Designing a minibinder against a Flavisolibacter DUF6916 protein

The target was a DUF6916 domain-containing protein from Flavisolibacter, possibly just one domain of it.

Target sequence: MEVALQLLTASDFQSQVSKDFSIHFPNEVATAQLVKVVEMPPYANVERKPFSILLQTTQKDHYYQQAIYTIEQPALGSMQIFLVPVECNEAGMQYEAVFS

Starting binder, 73 residues: QREEAYRAARRLVRKFVRIWRESPGGLSSKFRIWRAFTRALHEIFSAFGISVVEKQRLAQKFLELLNKLIDEQ

In silico complex, binder last:
Amino acid sequence: MEVALQLLTASDFQSQVSKDFSIHFPNEVATAQLVKVVEMPPYANVERKPFSILLQTTQKDHYYQQAIYTIEQPALGSMQIFLVPVECNEAGMQYEAVFS
Amino acid sequence: QREEAYRAARRLVRKFVRIWRESPGGLSSKFRIWRAFTRALHEIFSAFGISVVEKQRLAQKFLELLNKLIDEQ
């Protein structure tokens, strides 16, 4: 089921750290582990504290360009979120999403 | 007010094009620029009260514009 982005908080994702998400890329559905949730300083005129999540894949030979992708997690449901490739480490490519 | 948000976003695009031109690099440099640009866009659009769903769409739009401009050089 698709979740309303405006209802999600950093706490919702903190419960899922180290758990797997599915990311629906154009040519594959990749498994990604949620490795970090970072709360950011509040913006002016914003009720919800902004945060970011960092998703770790095992993609080493390729990456997907920044775009809106569907991600799924059993406890949270399905959402469409703008993902940005931000780092490739020894385990693979990392993607970030910002919830503000 | 939406027009002002778009002007601010376009100014941010020009700023990051300049940052890239002054210190071009490889893919890892692009990752850092993409991350920083996206975060700055979210800050701008939040200041203008743009919804979280619309911010996702606008972030994609303006990051595509940034990439078009840095690839043209």

The site comprised strands carrying the target's I68, F82, V84, P85, V86, E96 and V98, bordered by Y43, Y63, Q66, the terminal S100 and helical L5 and Q6. The binder met it with helices 2 and 3. All structures and binding effects here were predicted by a model, not measured in a laboratory.

Each design was built from, and compared with, the best so far, called the reference. Below, residues belong to the binder unless assigned to the target.

1. R35N, A59S and L63M left the binder a weaker one in prediction. On helix 2, R35 had formed a salt bridge with target E96, whereas the short, neutral asparagine only touched target V86. S59 and M63 kept their predecessors' contacts, making the lost charge pair the likeliest cause.

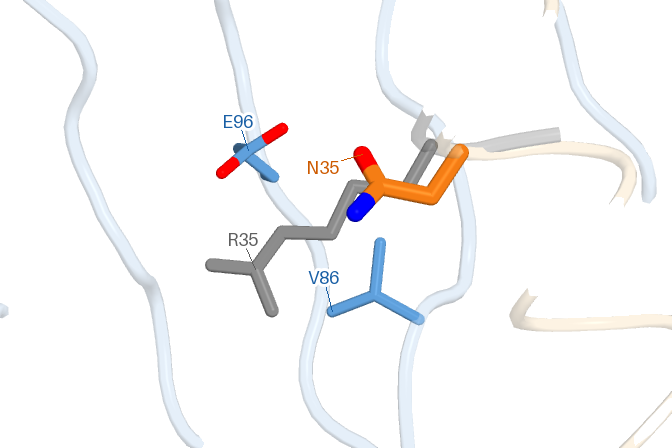
R35N beside target V86 and E96, with the old side chain gray, the new one orange and target residues blue. These views use one predicted model apiece and draw its polar contacts as dashes; a bond that most other predictions lack is treated as absent in the text.

2. Under V17L and F31L, predicted affinity moved upward, and this design became the reference. Leucine at 31, on helix 2, kept phenylalanine's packing against target P85, V86, E87 and M93 but lost target Y63. Position 17, on helix 1, made no steady target contact either way. L63 newly reached target V84, but the contacts did not clearly explain the gain.

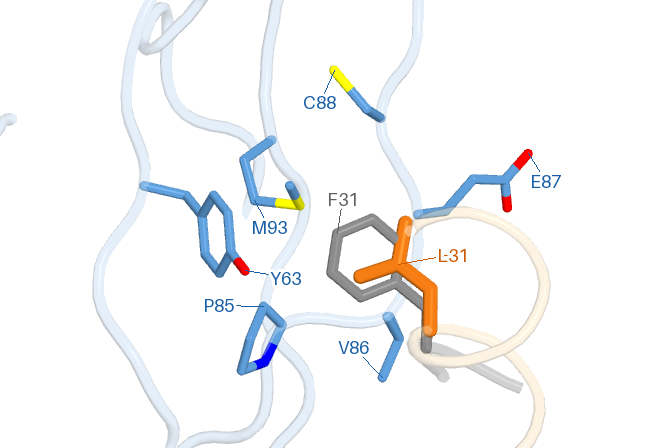
F31L among target Y63, P85, V86, E87 and M93.

3. L31F with E43K seemed inconsequential for predicted binding, so the reference stayed. Phenylalanine covered the same four target residues as leucine. Lysine lay against target Y43 as glutamate had, suggesting that this contact depended little on charge.

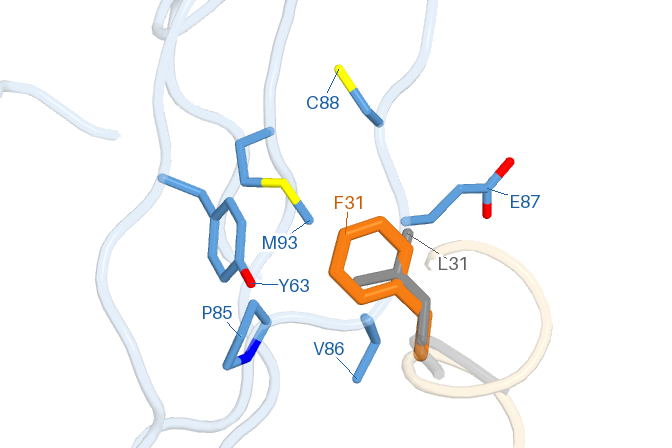
L31F near target P85, V86, E87 and M93.

4. R35V and V53T left a far weaker predicted binder, which the model could not place reliably. Valine cannot reproduce arginine's salt bridge to target E96, while V53, on helix 3, had only grazed target L5. R35V was therefore the stronger suspect.

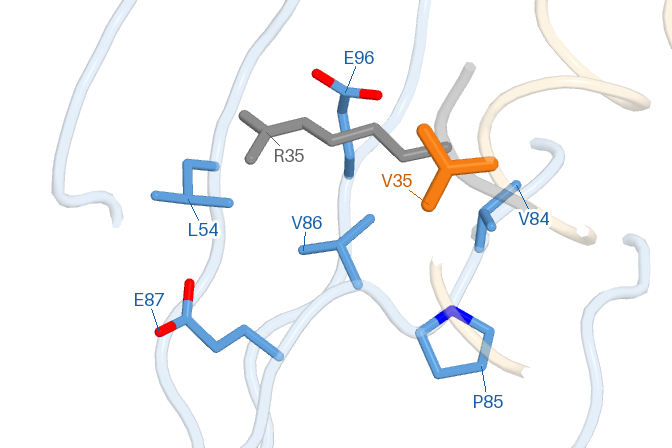
R35V near target V86 and E96.

5. Under L31K, R39Q and L63M, computed affinity moved downward, and the pose shifted. K31 retained only target V86, Q39 lost arginine's salt bridge to target E96, and M63 held only target F82. L27 took over much of L31's patch, while W34 lost target Y63 and P85. Charge on a largely nonpolar patch and the missing bridge could both have contributed.

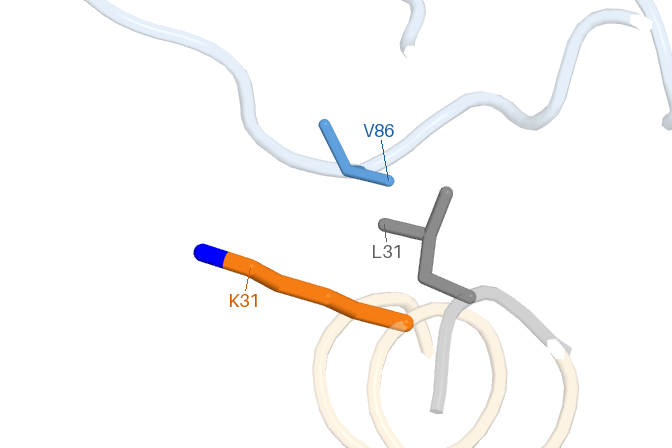
L31K beside target V86, with the old binder laid onto the new pose.

6. L31E, R35Q and E43T appeared strongly unfavorable to predicted binding, and no reliable pose emerged. Plausibly, glutamate at 31 brought negative charge close to target E87, while glutamine at 35 removed a positive partner for target E96. Threonine's effect on the contact with target Y43 was unknown.

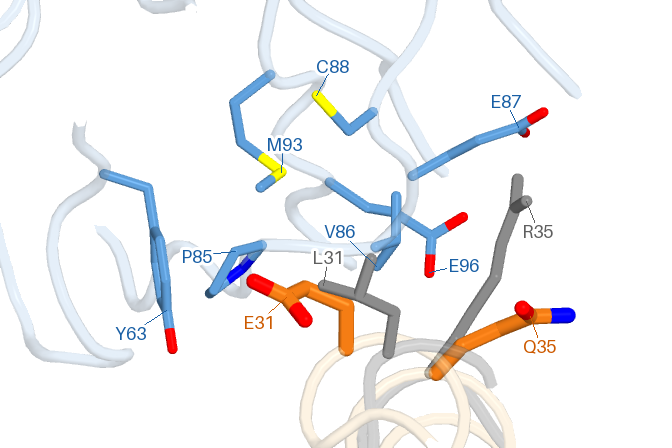
L31E and R35Q near target P85, V86, E87 and E96, with the variant laid onto the earlier design's pose.

7. W34F and N67D left an about equally good binder in prediction, and neither was retained. The smaller ring at 34 gave up target Y63 and P85 for target Q66. On helix 3, aspartate hydrogen-bonded to target Q66, which asparagine had only brushed. Either both changes were mild or they offset each other.

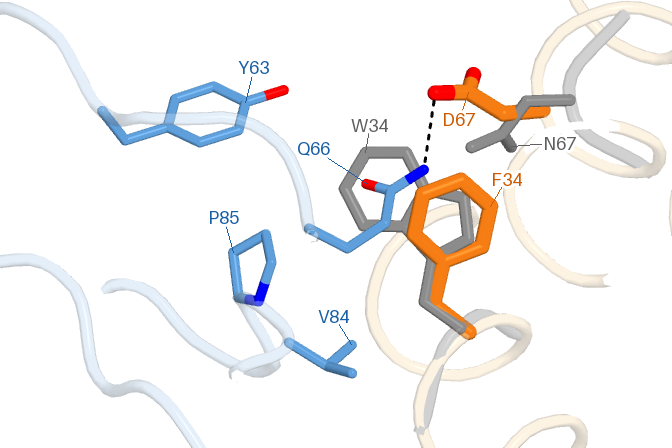
W34F and N67D near target Y63, Q66 and P85.

8. Under W34F and L63E, expected affinity fell. F34 behaved as in design 7. E63 hydrogen-bonded to target Q66 and still touched target F82, but lost leucine's contact with target V84. The comparison suggested that a carboxylate suited this hydrophobic spot poorly, although the absence of N67D might also have mattered.

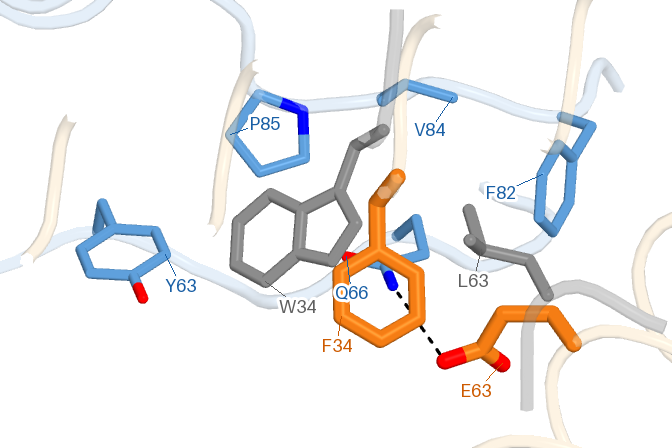
L63E and W34F near target Y63, Q66, F82, V84 and P85.

9. R11K with L31F seemed to make little difference to predicted binding, and the reference stood. Position 11, on helix 1, had no lasting target contact, and F31 again matched leucine's contacts. R39 gained a hydrogen bond to target S52 without evident benefit. As in design 3, either hydrophobic residue appeared to serve at 31.

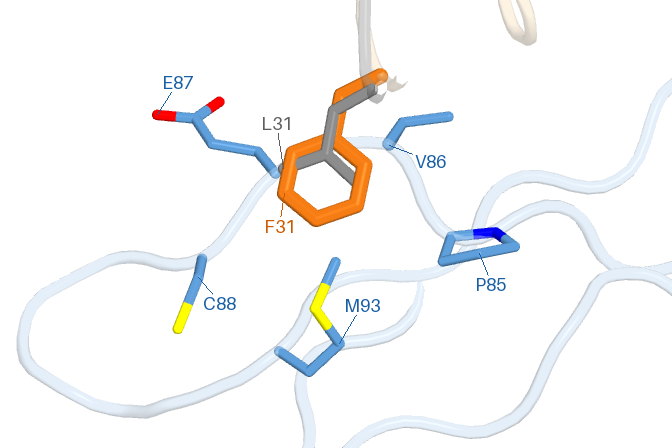
L31F against target P85, V86, E87 and M93.

10. L31T, H42M and K55H left the binder much weaker in the model. The small threonine hydrogen-bonded to the backbone of target V86 but lost target E87 and M93. Methionine at 42 preserved packing but not histidine's hydrogen bond to target S100, and H55 lost lysine's bond to that residue's backbone. Reduced packing and a looser hold on the target's terminus probably combined.

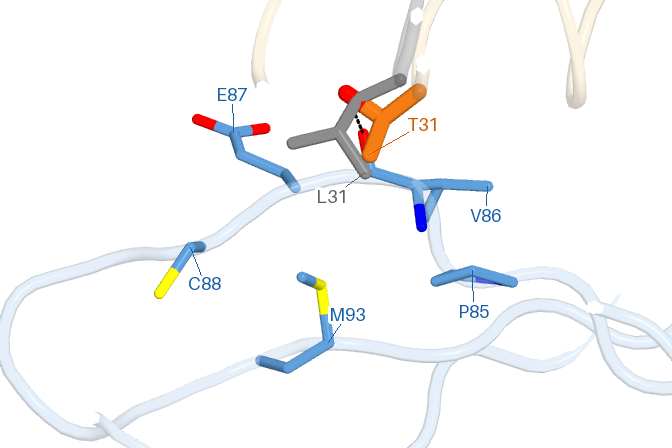
L31T beside target P85, V86, E87 and M93.

11. Under R35H, R39I and E43Q, predicted affinity dropped sharply. Both arginines had formed salt bridges with target E96. H35 offered a hydrogen bond instead, and I39 scarcely reached it, while Q43 still rested on target Y43. The acidic residue thus seemed to need long, positively charged partners.

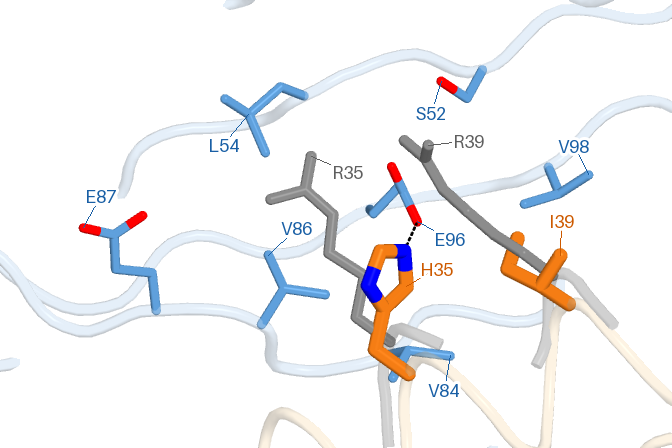
R35H and R39I around target V86, E96 and V98.

12. H42M with Q56G appeared highly unfavorable to computed binding, with no dependable pose. Q56, on helix 3, had packed against target I81 and F82 and hydrogen-bonded to the backbone of target F82 and V98. Glycine offers no side chain for this and tends to destabilize helices. Methionine also could not replace H42's bond to target S100, so both may have hurt.

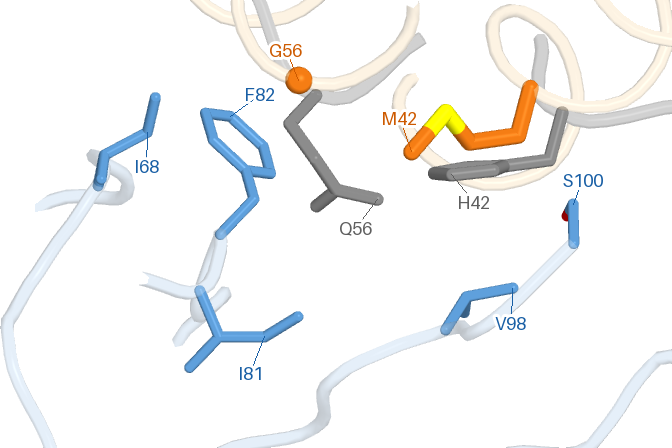
H42M and Q56G near target I81, F82, V98 and S100.

13. W20F, V52T and E64N left a stronger predicted binder, which became the reference. On helix 3, threonine kept valine's packing against target L5 and Q6 and, carrying a hydroxyl, added a hydrogen bond to the backbone of target S100. N64 bonded to target Q66, where glutamate had made no steady contact, and R39 bonded to target S52. Position 20, on helix 1, stayed out of the interface. The added bonds plausibly helped, though no mutation was tested alone.

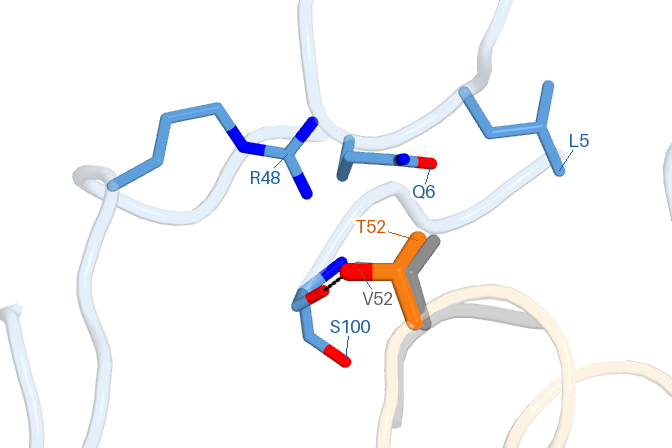
V52T among target L5, Q6, R48 and S100.

14. Under L31F and H42F, modelled affinity moved downward. F31 kept leucine's contacts and had been tolerated twice, which pointed to H42F. Phenylalanine there still touched target V98 but lost histidine's packing and hydrogen bond with target S100. Q56 also lost its bond to the backbone of target V98.

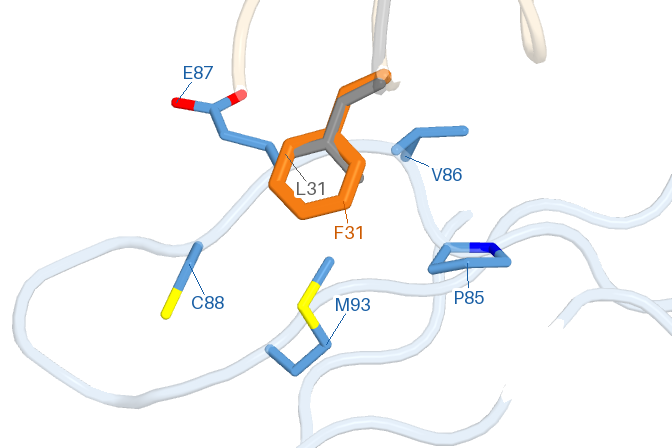
L31F beside target P85, V86, E87 and M93.

15. R57E, Q60A and N67L, all on helix 3, seemed very unfavorable to predicted binding. Alanine lost Q60's contact with target A67 and its hydrogen bond to the backbone of target I68. Leucine lost the bond that N67 now made to target Q66. Position 57 only skimmed target I68 before and after, so the two lost bonds offered the simplest explanation.

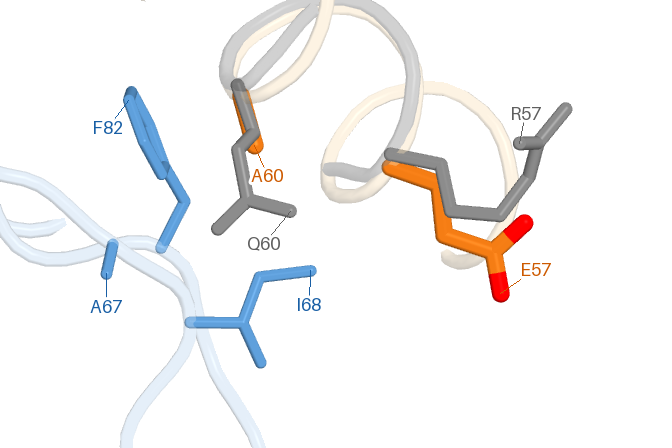
Q60A and R57E near target A67, I68 and F82.

16. E43F and L63F left a weaker binder in prediction. F43 still met target Y43, and F63 still met target Q66, F82 and V84. R39 lost its bond to target S52, but otherwise the contacts did not explain the decline.

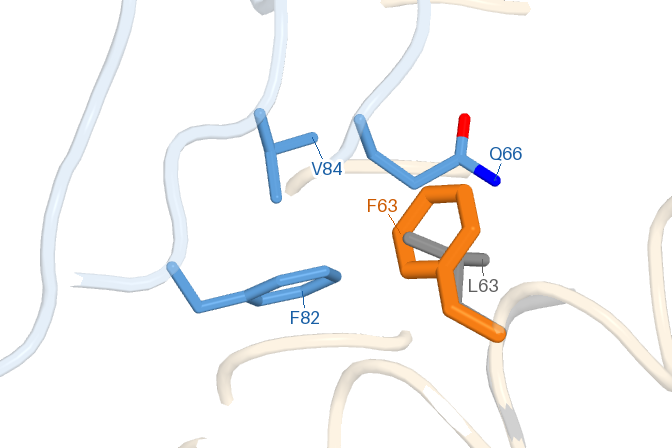
L63F against target Q66, F82 and V84.

Design 13 was the best overall, carrying V17L, W20F, F31L, V52T and E64N. It was predicted to bind better than the start, with a confidently modelled interface.

Final binder: QREEAYRAARRLVRKFLRIFRESPGGLSSKLRIWRAFTRALHEIFSAFGISTVEKQRLAQKFLNLLNKLIDEQ

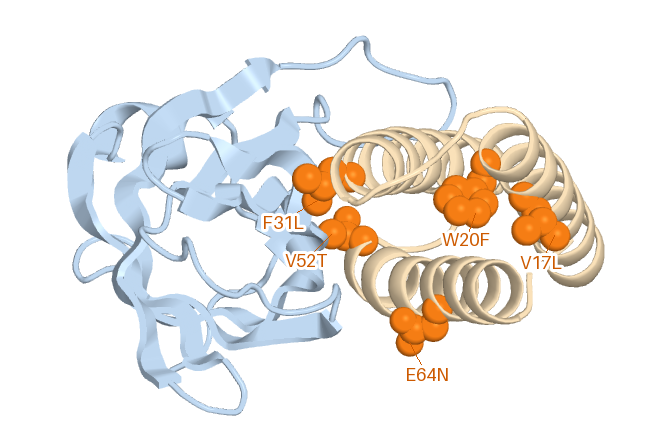
The final complex, with the target pale blue, the binder pale orange and side chains that differ from the start as orange spheres.

The predictions favored arginines at 35 and 39 facing target E96, leucine or phenylalanine at 31 over target P85, V86 and M93, and leucine at 63 against target F82 and V84. Around these they favored hydrogen-bonding side chains: H42, T52 and K55 at target S100, Q56 and Q60 along the target's strand backbones, and N64 and N67 at target Q66.

They disfavored neutral replacements for the arginines, charged or small polar residues at 31, methionine, glutamate or phenylalanine at 63, and removal of hydrogen-bonding groups at 42, 56 and 60. Because mutations always came in groups, each of these preferences remained an inference.